# Designing a helical minibinder against a DNA-binding protein

The target is a DNA-binding protein, or possibly one domain of it.

Target sequence: MTDVKAIAKEVVKELKRGQSIVVTASDIALMCAYAPDSKPVRDMLADPTFPPCVSLVEGGTRRYLRKDVERWIERKFQDESRLALQTFRA

The starting binder has 75 residues and three helices.

Starting sequence: SSKEKLKKAYLEVRDTIEYLYENGKISKESYEELMEVANELYEELKEIESPLAAFAFGQIMVKLMAKAVKEKANQ

The predicted pose of the binder on its target:
């Protein structure tokens, strides 16, 4: 409980921050309620359909457009929570 | 709209928590904590203009519910 509650507070903070035009992998993890550098985050960033990086600085931290990432997440996971909730009723 | 999606997710989560308690899958303590978190998180998220609010809400609550079910099963 405590670990997930701490993550929930950070997720709310990130979603409230929503002014950023660009996001990093750590930001993306919080947008999805994943731990940073976790397998789900790595799988998502490795997905061939994930939006391209928009960083202009070679070798720097990879950055993505927030709106591209939001649209991708929404499309990719549109039913995930609903399906997960159904498993509790099995 | 994102607010409508969030409200639907919130109501669905509350129904699932109620189901879990009524069917003995979570303790009374977990039921009270899950409902408290769901209400608090919903109140925080409903004021945010993010298309991901409903998804984040569901992700957090599913993890909490899964943990509560596992805790009950271990008693």

The site is mostly helical. It takes in the target's N-terminal helix (V4 to K16), the segment from M31 to Y34, and a long C-terminal stretch (E70 to R89). Every structure and outcome described here is computed, and none is a laboratory measurement. Each candidate mutates the current lead, initially the starting binder, and is compared with it.

## 1. Binder position 33

The first candidate changes E to D at position 33, which is predicted to be harmless. On the binder's second helix, E33 forms a salt bridge with target K5, while the shorter D33 makes no lasting contact. That bridge therefore seems dispensable. The starting binder remains the current lead.

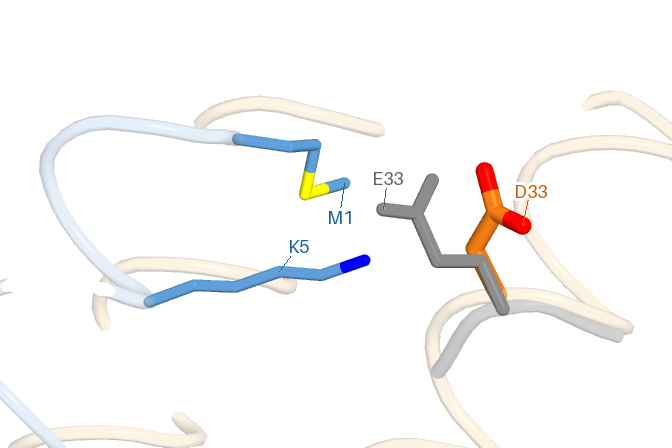
E to D at position 33 beside target M1 and K5, with the old side chain gray, the new one orange and target residues blue. The close-ups each come from a single predicted structure, whose polar contacts are dashed; only those that persist from model to model count as bonds in the text.

## 2. Binder positions 20, 51 and 62

Changing L to V at position 20, P to H at position 51 and V to W at position 62 is predicted to be harmful. Originally, L20 touches target F88, P51 meets target E70, and V62 lies against target A84, L85 and F88. The candidate cannot be placed reliably on the target. Tryptophan may be too bulky here, but no mutation is tested alone. The current lead stands.

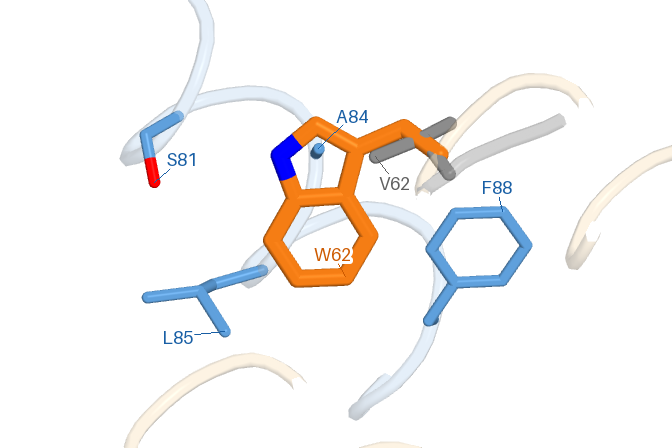
V to W at position 62, with target S81, A84, L85 and F88.

## 3. Binder positions 12, 62 and 64

This candidate combines E to L at position 12, V to A at position 62 and L to V at position 64, and is predicted to be harmful. E12 only grazes the target, but V62 and L64, both on the third helix, cover nonpolar surface around target L85 and V4 respectively. Shrinking them may loosen the fit, although the new binding arrangement is too uncertain to tell. The mutations are dropped.

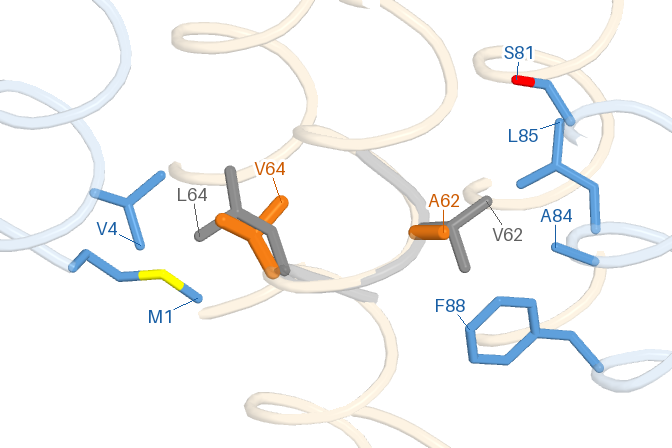
V to A at position 62 and L to V at position 64, with target V4, A84, L85 and F88.

## 4. Binder position 59

A single mutation, Q to R at position 59, is predicted to be very helpful. On the third helix, Q59 only brushes the target. R59 hydrogen-bonds to target Y34 and the C32 backbone, rests against A33 and Y34, and forms a salt bridge with E80. Arginine's reach and charged, hydrogen-donating tip probably let it tie the target's loop to its C-terminal helix. Binder K67 also gains contact with target V4. This candidate becomes the current lead.

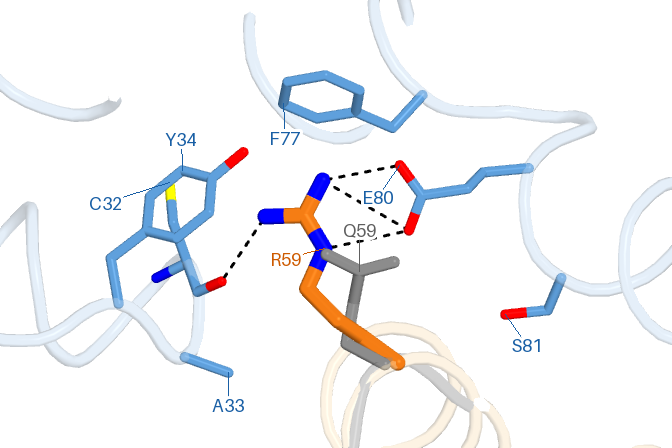
Q to R at position 59, with target C32, A33, Y34 and E80.

## 5. Binder positions 9, 19 and 55

Together, A to M at position 9, Y to H at position 19 and F to I at position 55 are predicted to be helpful. On the first helix, M9 reaches target S81, where A9 had no stable contact, and H19 keeps tyrosine's contacts with target R89. F55 lay against target C32, I73 and F77, whereas I55 meets I73 and E74.

Binder R59 now touches target F77 instead of A33, and the backbones of binder G58 and R59 hydrogen-bond to target S81, though binder A66 and K67 lose contacts. The smaller isoleucine may let the third helix settle closer, but credit cannot be divided. All three mutations enter the current lead.

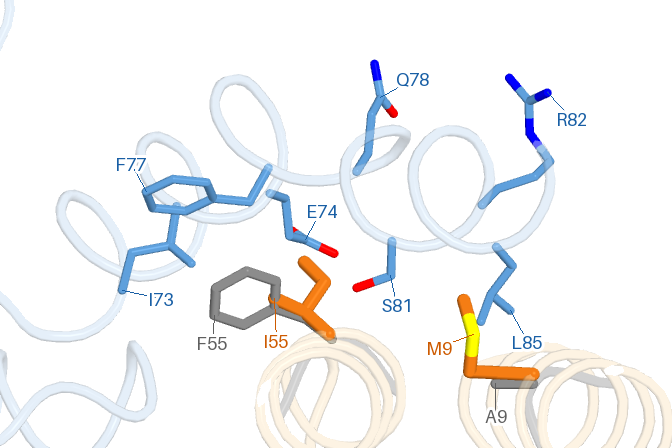
F to I at position 55 and A to M at position 9, with target I73, E74, F77 and S81.

## 6. Binder positions 12, 63 and 65

The combination of E to N at position 12, K to Q at position 63 and M to I at position 65 is predicted to be harmless. N12 keeps a backbone hydrogen bond to target R89, adds side-chain bonding to it, and touches target L85. Q63 loses lysine's bond to the target A33 backbone, and I65 retains target F88 but not L85. Gains and losses may cancel, and the current lead is kept.

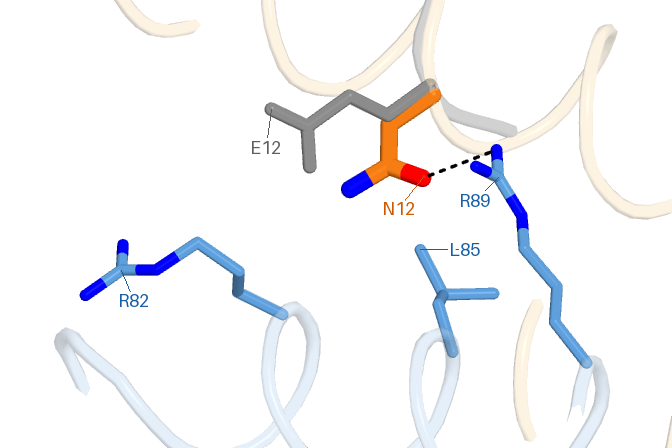
E to N at position 12, with target R82, L85 and R89.

## 7. Binder positions 12, 20 and 59

Mutating E to D at position 12, L to A at position 20 and R to M at position 59 is predicted to be very harmful. D12 preserves the backbone bond to target R89, but A20 no longer reaches target F88. M59 lies against target C32 and Y34 without arginine's hydrogen bonds to them or its salt bridge to E80. Losing these polar links is a likely cause, though the lost leucine may contribute. Nothing is carried forward.

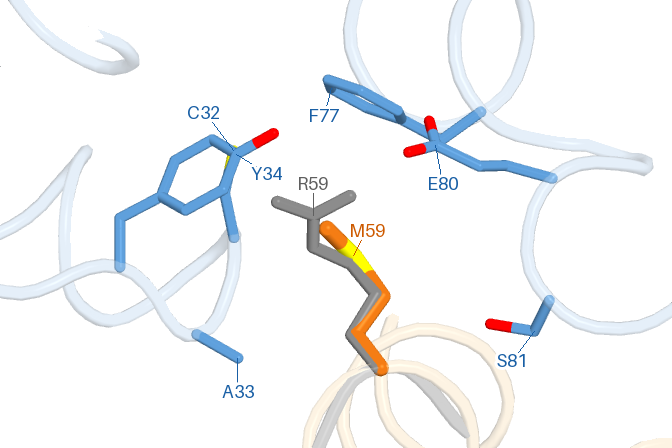
R to M at position 59, with target C32, Y34, F77 and E80.

## 8. Binder position 65

On its own, M to I at position 65 is predicted to be harmless. The branched side chain gives up target L85 but stays on F88, which gains contact with binder A66 and loses it with V69. Either nonpolar residue apparently serves here. The current lead retains methionine.

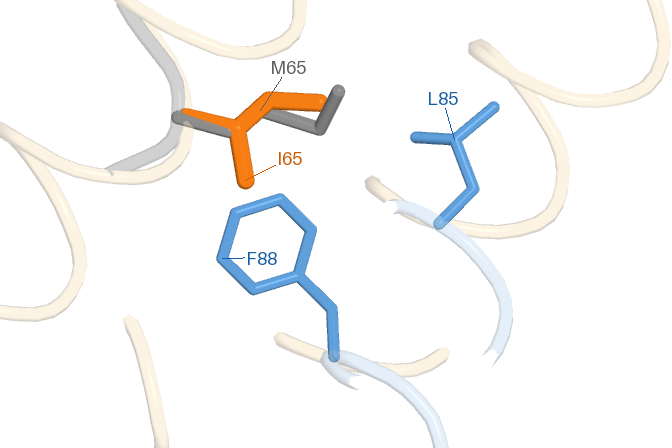
M to I at position 65, with target L85 and F88.

## 9. Binder positions 12, 52 and 67

With E to Q at position 12, L to K at position 52 and K to A at position 67, the result is predicted to be very harmful. L52, early in the third helix, sits against target M31, E70 and I73. K52 forms a salt bridge with E70 and touches target L15, but leaves M31 and I73 and approaches the positively charged target R66. This looks a poor trade, although Q12 also loses the bond to target R89 and A67 the contact with target T2. The candidate is discarded.

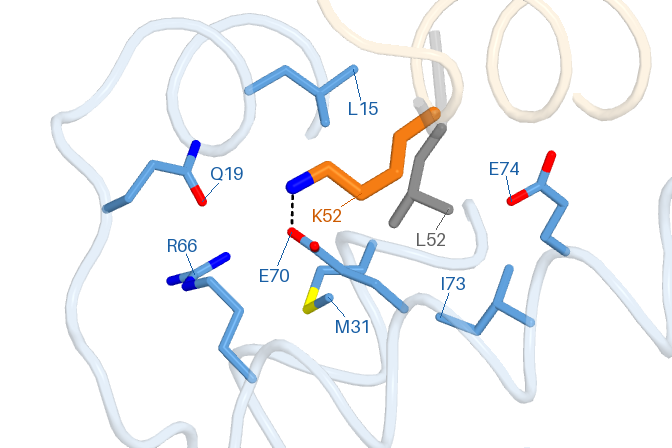
L to K at position 52, with target L15, M31, R66, E70 and I73.

## 10. Binder positions 44, 52 and 56

Here E to Y at position 44, L to Y at position 52 and A to R at position 56 are jointly predicted to be very harmful. In the current lead, E44 pairs with target K16, L52 covers target M31 and I73, and A56 skims target V11, L15 and A33. No dependable model of the complex emerges, so crowding by larger side chains is only a possibility. The current lead is unchanged.

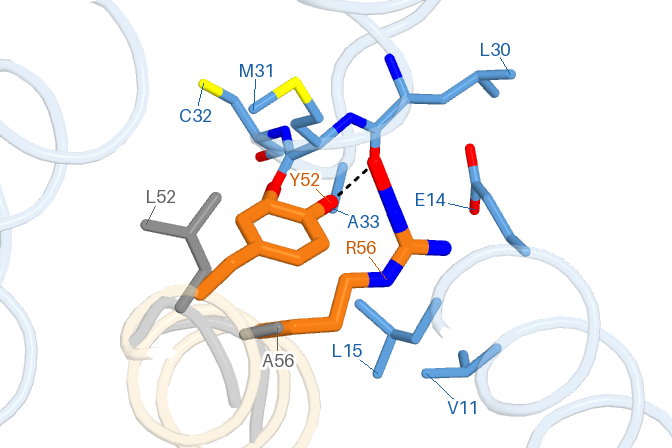
L to Y at position 52 and A to R at position 56, with target V11, L15, M31 and A33.

## 11. Binder position 33

Applied to the current lead, E to D at position 33 is again predicted to be harmless. This time aspartate keeps the salt bridge with target K5. Since the outcome is similar with or without that bridge, it probably contributes little. Glutamate stays.

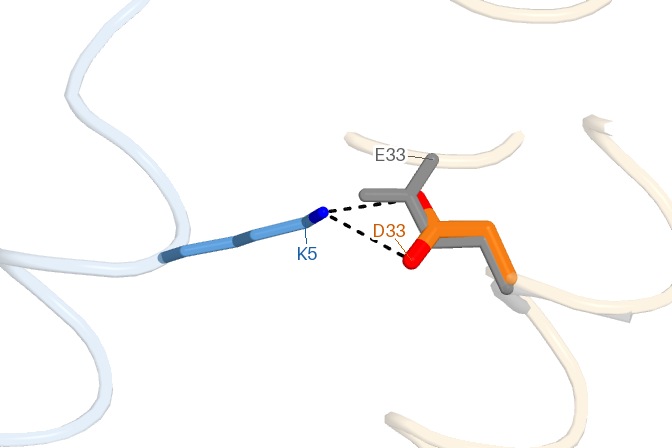
E to D at position 33, with target K5.

## 12. Binder position 53

Changing A to L at position 53 is predicted to be harmless. Both residues only graze target L15, suggesting that the added bulk lies outside the interface. Binder E44 loses its salt bridge to target K16, and binder G58 its bond to target S81, without evident cost. The mutation is not adopted.

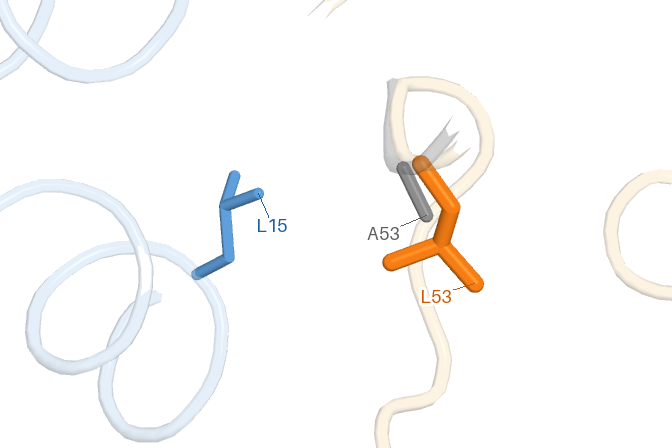
A to L at position 53, with target L15.

## 13. Binder positions 15, 51 and 60

A candidate carrying D to E at position 15, P to D at position 51 and I to V at position 60 is predicted to be harmful. E15 gains a salt bridge with target R89. However, the loop residue D51 puts a negative charge near target E74, where proline had rested on E70. V60 touches only target A8, while I60 also reached V11 and A33. Repulsion, reduced packing or both may outweigh the new bridge. The current lead holds.

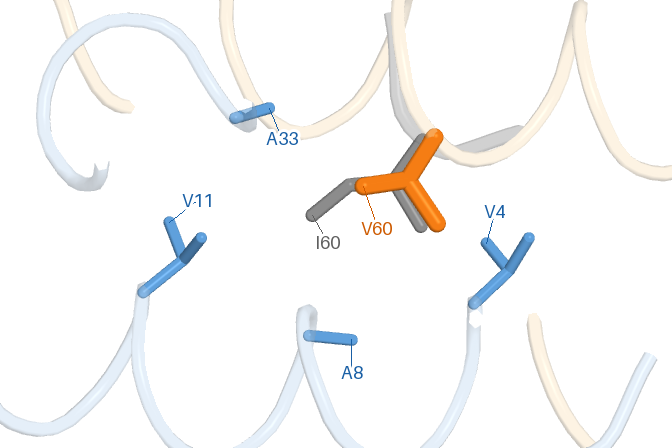
I to V at position 60, with target A8, V11 and A33.

## 14. Binder position 55

The mutation I to V at position 55 is predicted to be harmful. I55 fits against target I73 and E74, whereas valine, one carbon smaller, scarcely reaches I73 and F77. The position seems to need enough nonpolar length to meet the target helix, so isoleucine is kept.

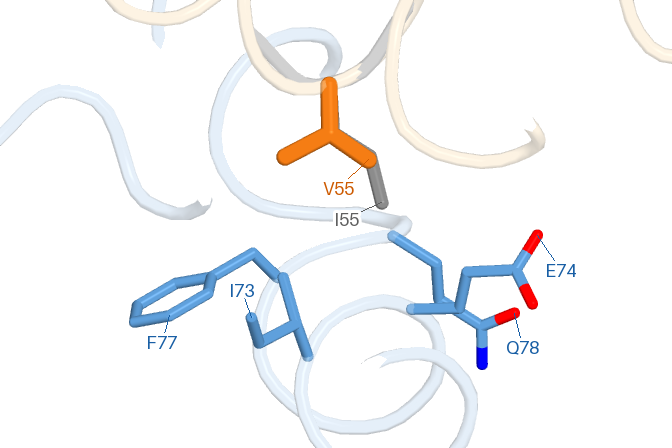
I to V at position 55, with target I73, E74 and F77.

## 15. Binder positions 51, 63 and 65

Combining P to I at position 51, K to R at position 63 and M to Y at position 65 is predicted to be very harmful. The original residues contact target E70, V4 and A33, and L85 and F88, respectively. The candidate's placement is unreliable, so contacts cannot explain the result. The current lead stays.

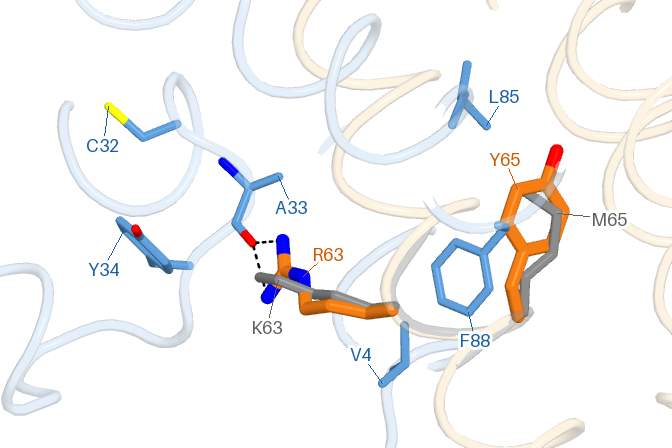
K to R at position 63 and M to Y at position 65, with target V4, A33, L85 and F88.

## 16. Binder position 45

By itself, L to R at position 45 is predicted to be very harmful. On the second helix, L45 lies against target V12, which R45 hardly touches. Binder E44 loses target V12 and K16, and binder E33 loses target K5, although binder K5 gains a salt bridge with target E74. A charge beside this nonpolar surface probably unsettles the second helix. Leucine remains.

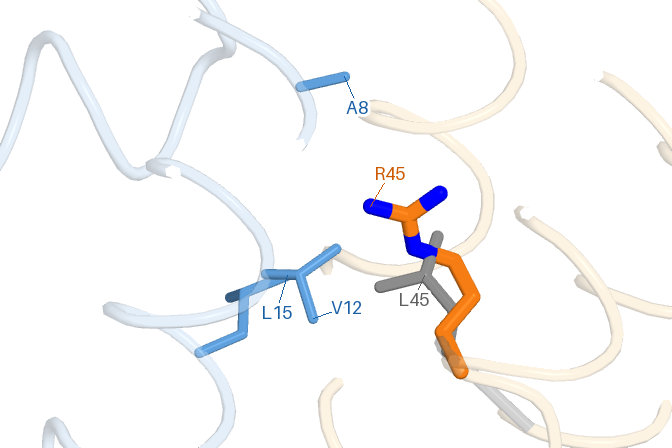
L to R at position 45, with target A8, V12 and L15.

## 17. Binder position 41

Replacing L with W at position 41 is predicted to be harmful. L41 only skirts target V12, while W41 covers A8, V11 and V12 and hydrogen-bonds to the A8 backbone. Binder I60, however, loses target V11. The ring may displace existing packing, but the added contacts do not readily explain the decline. The mutation is set aside.

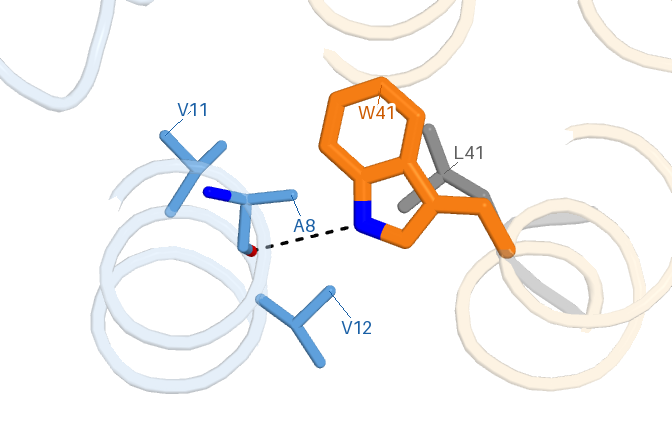
L to W at position 41, with target A8, V11 and V12.

## 18. Binder positions 12, 37 and 55

Taken together, E to V at position 12, V to T at position 37 and I to E at position 55 are predicted to be very harmful. T37 gains contact with target K5, but binder positions 12 and 19 lose their hydrogen bonds to target R89. E55 abandons target I73 and E74 and bonds to S81, close to the negatively charged E80. Lost packing and repulsion plausibly contribute, though neither is isolated. The current lead is retained.

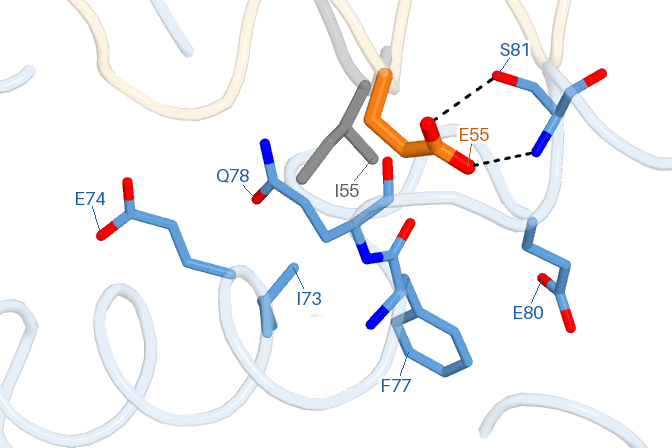
I to E at position 55, with target I73, E74, E80 and S81.

## 19. Binder positions 59, 63 and 66

Changing R to I at position 59, K to R at position 63 and A to V at position 66 is predicted to be very harmful. I59 touches target A33 and keeps the backbone bond to S81, but loses C32, Y34, F77 and E80. R63 still bonds to target A33 while leaving V4, and V66 contacts target F88 as binder V69 loses it. As in candidate 7, removing arginine is the likeliest cause. None of these mutations is kept.

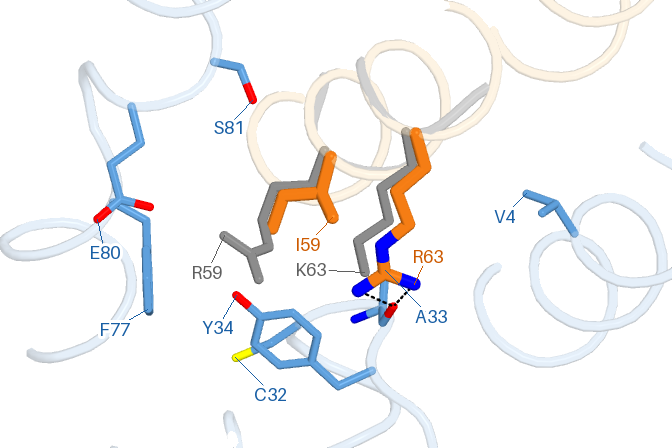
R to I at position 59 and K to R at position 63, with target V4, C32, A33, Y34 and E80.

## What the predictions favor

The best design is candidate 5, which carries M9, H19, I55 and R59. It is predicted to be a large improvement on the start, with a confidently modelled interface.

Final sequence: SSKEKLKKMYLEVRDTIEHLYENGKISKESYEELMEVANELYEELKEIESPLAAIAFGRIMVKLMAKAVKEKANQ

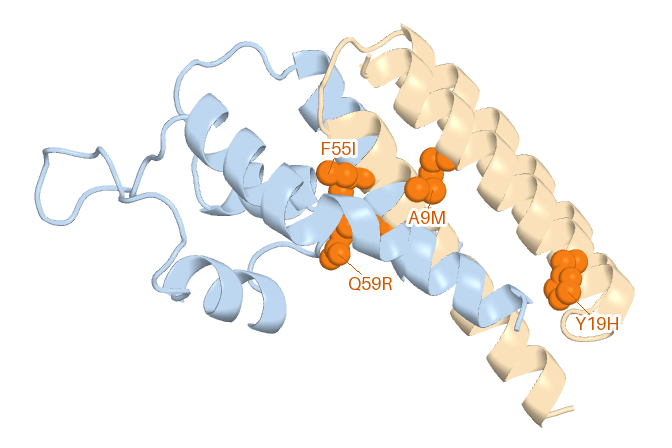
The whole final complex, with the target pale blue, the binder pale orange and side chains that differ from the start as orange spheres.

Above all, the predictions favor arginine at binder position 59, linking target C32, Y34 and E80. Around it they favor medium-sized nonpolar side chains, most clearly L45 against target V12 and I55 against target I73. Evidence from combined mutations also supports keeping L52 against target M31 and I73, I60 against target A8, V11 and A33, and L20 and V62 along target A84 to F88. At the C-terminal end of the site, binder E12, T16 and H19 hydrogen-bond to target R89.

The predictions tolerate D at binder position 33, L at 53 and I at 65. They disfavor arginine at 45, valine at 55 and tryptophan at 41. Less certainly, they argue against nonpolar residues at 59, lysine at 52 near target R66, and acidic residues at 51 or 55 near target E74 and E80. A new salt bridge or hydrogen bond is not enough to improve predicted binding when existing packing is lost along the way.